# Tuning a minibinder against a Uma2 family endonuclease

The target is a Uma2 family endonuclease from Cytophagales, possibly a single domain of the protein.

Target sequence: MTPTIQNRKYTEQEYLELERKAEYKSEFFGGEIFAMAGSTNPHNIISGNFYAFLHNLSKGKGCRPYGSDMRVHTPVNSLYAYPDISVVCGEKKFLDNGFDTLLNPIFICEVLSKSTADYDTGGKFMRYRSIESLKEYWVISSLEYRLQKFVKQPNGSWLLSETTNVNDTVLMESLNAEVSLKEIYFEVSL

Starting 65-residue binder: MEIRMSFMETVRFVLDQPSKSSSSSNDSSSGEAELIFVDDDDLFIVPSGTRYRYDADDDELRELS

Structure prediction before any mutation:
Amino acid sequence: MTPTIQNRKYTEQEYLELERKAEYKSEFFGGEIFAMAGSTNPHNIISGNFYAFLHNLSKGKGCRPYGSDMRVHTPVNSLYAYPDISVVCGEKKFLDNGFDTLLNPIFICEVLSKSTADYDTGGKFMRYRSIESLKEYWVISSLEYRLQKFVKQPNGSWLLSETTNVNDTVLMESLNAEVSLKEIYFEVSL
Amino acid sequence: MEIRMSFMETVRFVLDQPSKSSSSSNDSSSGEAELIFVDDDDLFIVPSGTRYRYDADDDELRELS
């Protein structure tokens, strides 16, 4: 959303001051501010379906799912992003106690669209995995029936797997719950 | 030996690698891979034991012996 590209470097403090007053969301990495684009109908339906599942699941687990308006920060590598979904369990930790920037999600999900295929999922995961609390990361495609999950192992590695059959269920290991791809892709034809 | 591809292209590539198992059951899920961060690069290990090294700075994947 920027008709003129400005490649000057910003500090994290400058970004936060701008972002907390902004009418539109922007992400931050490497001293650069990146405007966020809107999302497609399939992307919104998938995000909404999964959020609804998590909302109901969370009522008994001491967890809070957030949609794309919760900023997440990775202090180790200074990313500020708005993942499509994030989940925190137990005590919520926020940057500078502003209640607007989550530090300790246990789960993050991105819904893949054509314009963000390589950037949003690849670059962000390499940053998100620095979050000590993060146990699980999902990428759900809005372009095809495909769900990829990354599960943190006790030794610090990540186990990657995928599910491509819409009739299958997927174990969400961090919350010990199953969700069907049919539920995630409800009213989405791909 | 070296192939230009992004991280998510690499994820797709390693998950598509064949398993050594000769299963005749219907495929309800694709492959698996282990990801380890080593010396500023990502190491992918597929079930066959093949290892791939991904260099994020250059978007390059190399199969290791």

The target's site combines a helical stretch, including Phe125, Met126 and Arg129, with strands bearing Gln148, Phe150 and Leu160. The binder lays its first helix across this surface, while its second strand makes backbone hydrogen bonds to target Trp158 and Leu160.

All structures and outcomes here are computed predictions, not experimental measurements. Each mutant is built from, and compared with, the best design so far, called the reference.

## 1. E32T and E60I

Together, E32T and E60I are predicted to improve binding, and this mutant becomes the reference. Binder Glu32 grazes target Leu159, Leu160 and Ser161, and Thr32 still brushes the last two. Position 60 has no stable contact either way, so the contacts do not explain the gain.

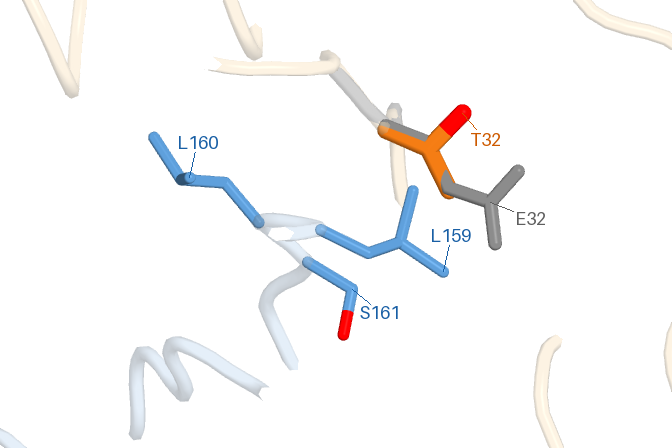
E32T beside target Leu159, Leu160 and Ser161, with the old side chain gray, the new one orange and target residues blue. Each close-up shows one of several predicted models, with close polar atoms joined by dashes; only those that persist from model to model count as bonds in the text.

## 2. S6N and M8Q

The mutant carrying S6N and M8Q is predicted to bind more weakly and is set aside. Binder Asn6 gains a hydrogen bond to target Asp118. In the binder's helix, Gln8 hydrogen-bonds to target Gln148 but gives up methionine's packing against Gly122 and Val139. New hydrogen bonds may not repay lost packing and displaced water, though neither substitution can be singled out.

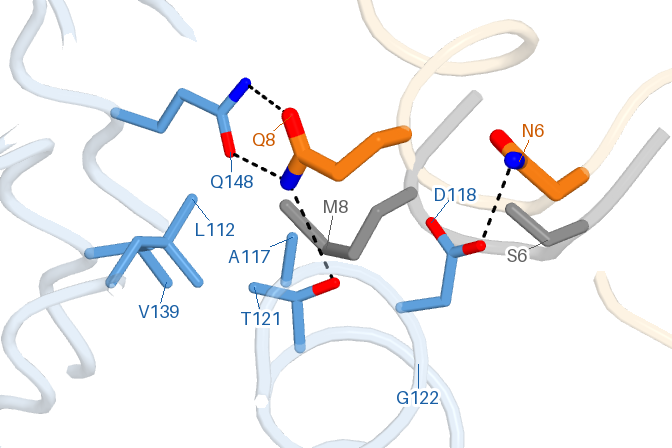
M8Q and S6N near target Asp118, Thr121, Val139 and Gln148.

## 3. S6D and F44A

S6D with F44A is predicted to diminish binding sharply, so the reference stands. Binder Phe44, on the third strand, rests against target Leu160, a contact alanine loses. Position 6 stays unengaged. Removing a large ring from a hydrophobic contact is a plausible cause.

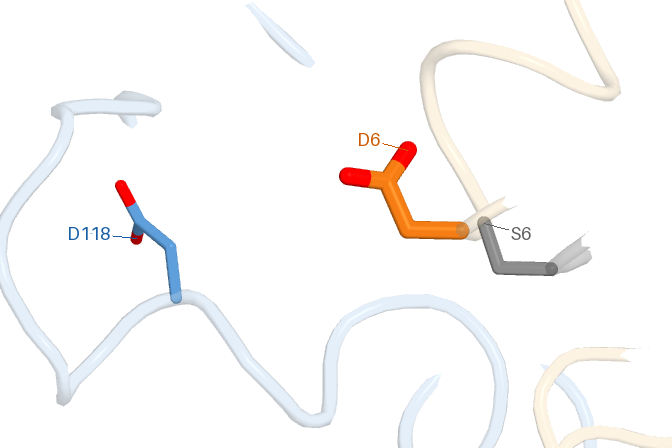
S6D with target Asp118.

## 4. E9H and S30H

The E9H and S30H pair is predicted to be strongly deleterious and is dropped. In the reference, binder Glu9 has no lasting contact and Ser30 only skims target Glu162. The mutant cannot be placed reliably on the target, and such sparse contacts do not reveal why.

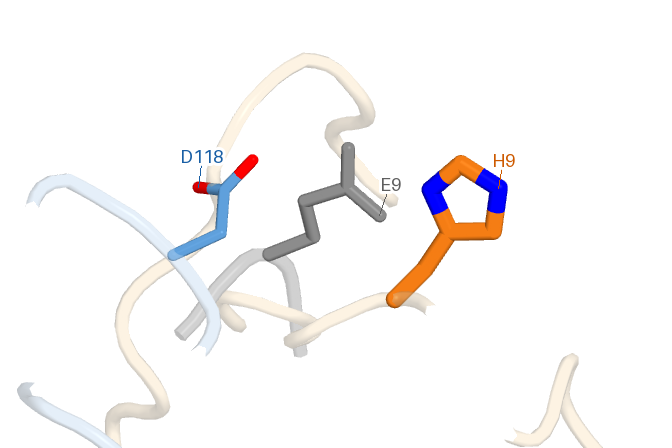
E9H overlaid on the reference pose, with target Asp118.

## 5. R12T and G31V

R12T plus G31V is predicted to impair binding severely, and neither is kept. Binder Arg12 forms a salt bridge with target Glu144 while lying against the like-charged Arg146, and loop residue Gly31 brushes the target strand around Ser161. No trustworthy bound arrangement emerges for the mutant. Threonine may weaken the helix, or valine may restrict the loop.

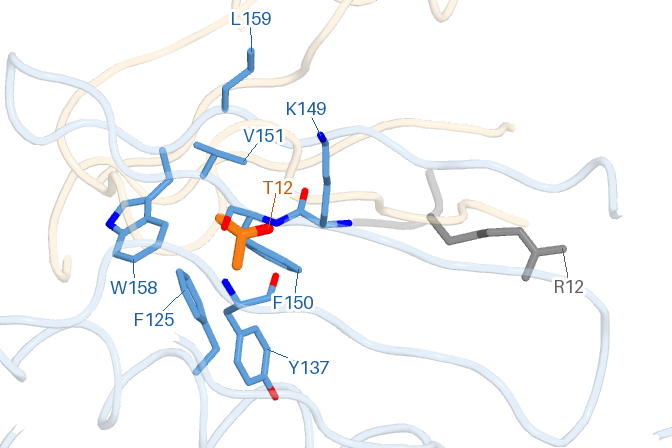
R12T overlaid on the reference pose, with target residues including Phe125, Phe150 and Trp158.

## 6. M8Q and F37Q

Combining M8Q with F37Q is predicted to boost binding, and both join the reference. Binder Gln8 exchanges methionine's contacts for packing against target Leu112 and a hydrogen bond to Gln148. Where binder Phe37 leans on target Arg129, Gln37 hydrogen-bonds to it and touches Met126.

Glutamine's amide may suit these polar neighbors of the hydrophobic patch. Since M8Q also appears in the unfavorable mutant 2, its partner substitution evidently matters, and its own contribution remains uncertain.

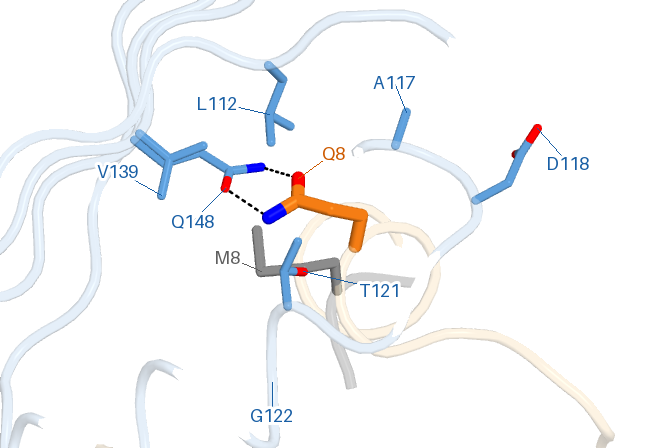
M8Q among target Leu112, Thr121, Val139 and Gln148.

## 7. S6N and L43D

With S6N and L43D, the binder is predicted to bind more weakly, leaving the reference unchanged. Binder Asn6 just reaches target Ala117, and position 43 makes no stable contact before or after. Yet the binder shifts, breaking the hydrogen bonds from its Ala33 to target Leu160 and its Glu34 to target Ser157. Aspartate, a poor strand former, may unsettle the binder's sheet.

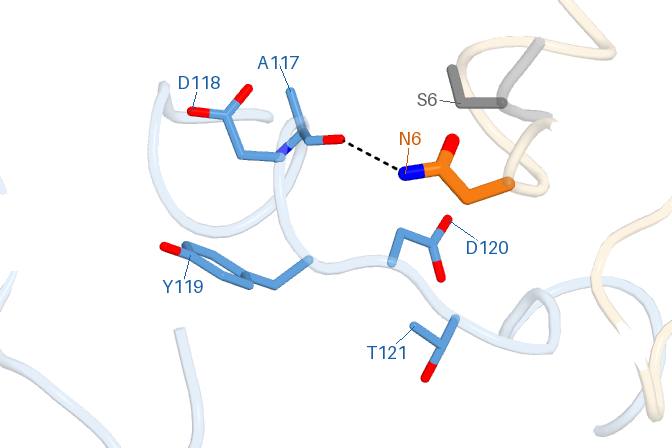
S6N beside target Ala117 through Thr121.

## 8. L43D and D57S

L43D paired with D57S is predicted to impair binding and is not retained. Neither position holds onto the target, but the binder again shifts and loses the same hydrogen bonds, despite a new backbone bond from its Ile36 to target Leu160. The repetition suggests an indirect effect of the shared L43D.

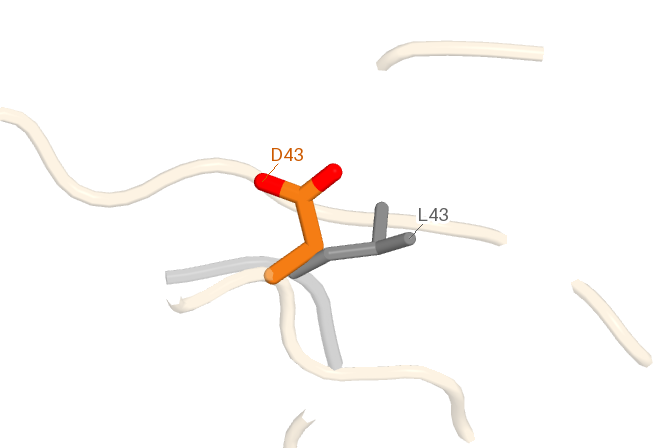
L43D, with no target residue near enough to draw.

## 9. E34D and D41Q

E34D and D41Q are predicted to be roughly neutral together, so the reference stays. The shorter binder Asp34 loses glutamate's hydrogen bond to target Ser157, while position 41 grazes target Met126 in both forms. That hydrogen bond appears dispensable here.

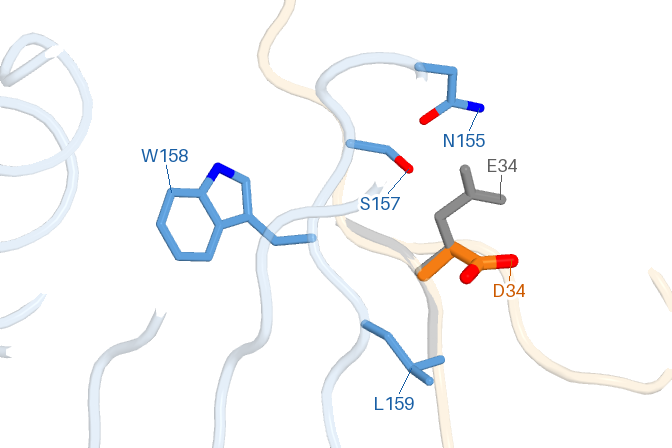
E34D near target Asn155, Ser157, Trp158 and Leu159.

## 10. S6N and P47V

S6N alongside P47V is predicted to diminish binding and is discarded. Binder Asn6 makes only glancing contact with target Asp118, and loop position 47 remains unengaged. Elsewhere, some packing is gained, but binder Asp42 loses its salt bridge to target Arg129, and binder Phe44 leaves target Leu160. Replacing the rigid proline may loosen the strand carrying both.

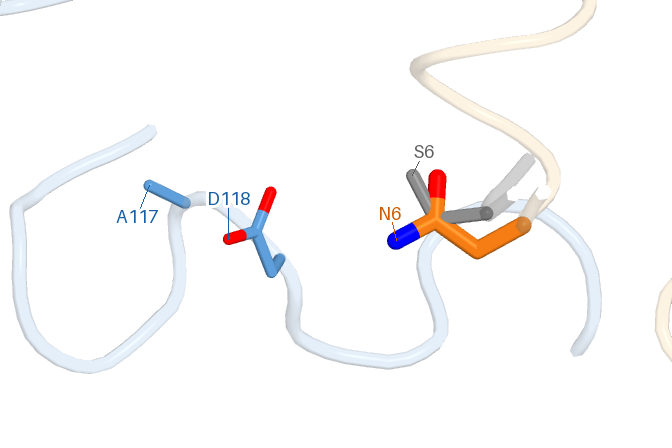
S6N with target Ala117 and Asp118.

## 11. L43D and D55T

The L43D and D55T mutant is predicted to bind far more weakly and goes no further. Neither original residue contacts the target steadily, and the mutant has no dependable placement. Disruption of the binder's own sheet is possible, but the contacts offer no explanation.

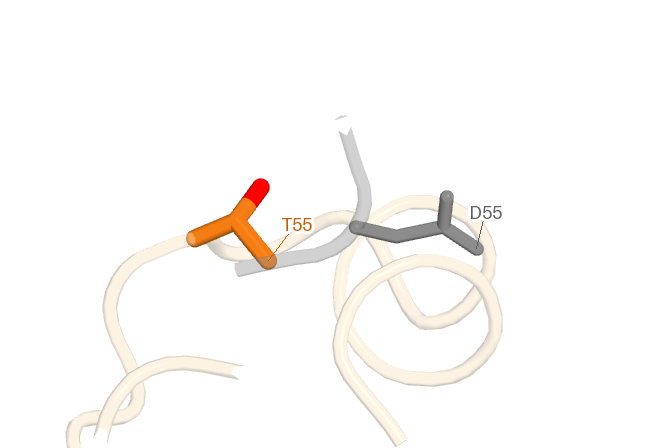
D55T overlaid on the reference pose, with no target residue near enough to draw.

## 12. N26G and S29D

N26G with S29D is predicted to leave binding about the same, and neither is adopted. Binder position 26 remains free of stable contacts. Binder Ser29 skims target Thr164, whereas Asp29 approaches the like-charged target Asp168. A flexible loop may accommodate that repulsion cheaply.

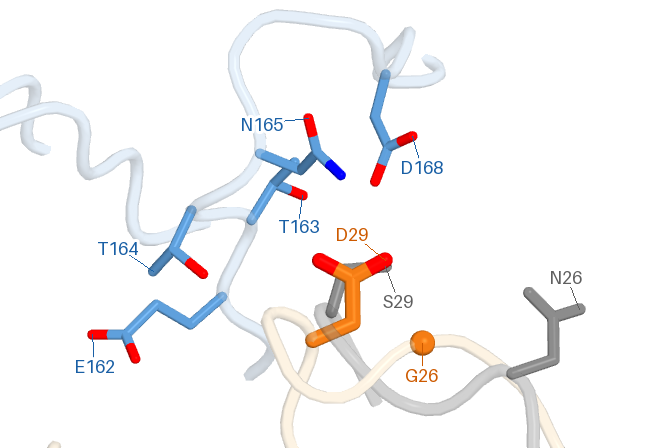
S29D and N26G with target Glu162, Thr164 and Asp168.

## 13. G31R and D42I

G31R and D42I are jointly predicted to be deleterious, so the reference holds. Binder Arg31 keeps glycine's light contacts. Binder Ile42 trades the salt bridge with target Arg129 for packing against Phe125 and Met126, and binder Phe44 loses target Leu160. The added hydrophobic contact seems insufficient to replace these interactions.

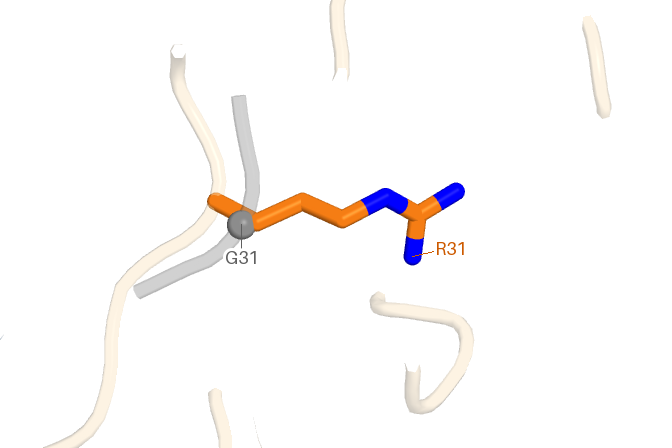
G31R, with no target residue near enough to draw.

## 14. R12D and G31S

R12D plus G31S is predicted to be essentially neutral and is not carried forward. Reversing the charge at binder position 12 switches its salt bridge from target Glu144 to Arg146 and adds a hydrogen bond to Gln148. Binder Ser31 gains a backbone hydrogen bond with target Glu162, while packing elsewhere is both gained and lost. With opposite charges close together, this part of the target appears to accept either sign.

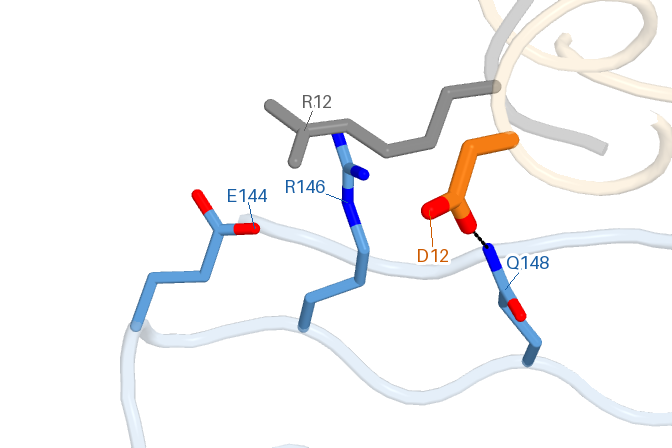
R12D beside target Glu144, Arg146 and Gln148.

## 15. F7L and S29K

Introducing F7L and S29K is predicted to impair binding, and both are left behind. Binder Phe7 nestles against target Thr121, Gly122 and Phe150, whereas Leu7 meets Gly122 and Met126. Binder Gln8 also loses its hydrogen bond to target Gln148. Because position 29 gives up only a faint contact, the missing aromatic ring is the likelier cause.

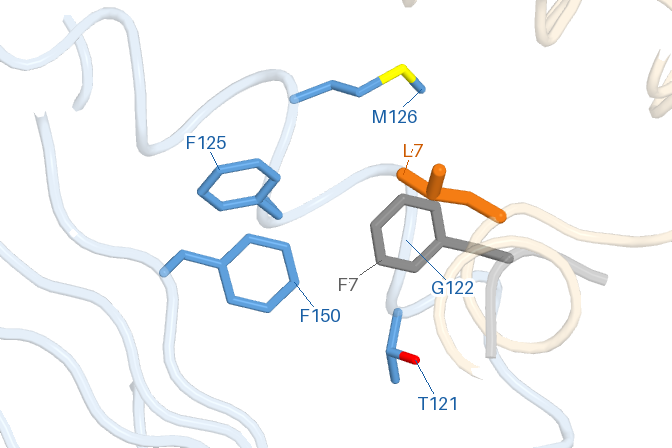
F7L among target Thr121, Gly122, Phe125, Met126 and Phe150.

## 16. Q37D and D40L

Q37D with D40L is predicted to diminish binding greatly, and the reference remains. Binder Gln37 engages target Met126 and Arg129, while binder Asp40 merely brushes Met126. The mutant's placement is too uncertain to interpret. Although aspartate complements arginine's charge, it may be too short or ill-suited to the strand, and leucine may disturb the loop.

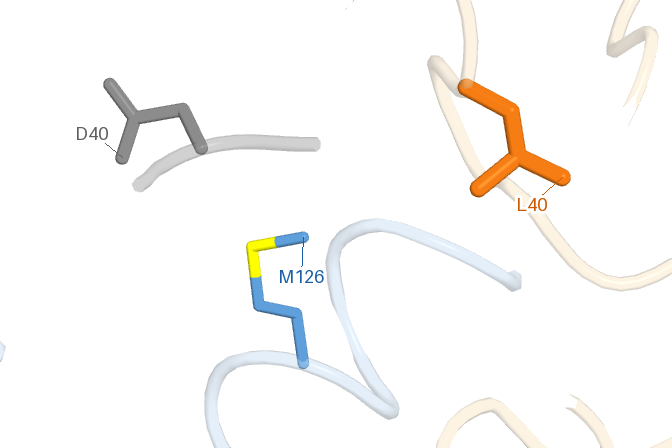
D40L overlaid on the reference pose, with target Met126.

## What the target wants from a binder

The best design is mutant 6, which carries M8Q, E32T, F37Q and E60I and is predicted to bind more tightly than the start, with a confidently modelled interface.

Final sequence: MEIRMSFQETVRFVLDQPSKSSSSSNDSSSGTAELIQVDDDDLFIVPSGTRYRYDADDDILRELS

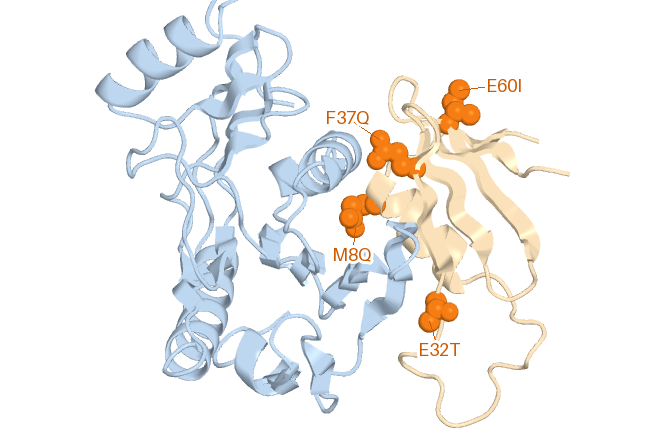
The final complex, with the target pale blue, the binder pale orange and side chains that differ from the start as orange spheres.

The predictions favor a hydrophobic center: an aromatic residue at binder position 7 and Leu35 against target Phe150, with binder Val11, Leu15 and Phe44 around target Leu160. Backbone hydrogen bonds from binder Ala33 and Leu35 align the second strand with target Leu160 and Trp158.

Around that center, they favor matched polar groups. Binder Gln8 and Gln37, supported as a pair, hydrogen-bond to target Gln148 and Arg129, and an acidic binder residue at 42 also pairs with that arginine. Binder position 12 finds a salt bridge with either charge.

The predictions argue against shrinking binder Phe7 or Phe44, replacing Asp42 with a hydrophobic residue, placing aspartate at 37 or 43, or changing Ser6 to asparagine or aspartate. Each warning rests on paired substitutions and is therefore tentative. Even residues that make no target contact, such as binder Leu43, may be needed to hold the interface in shape.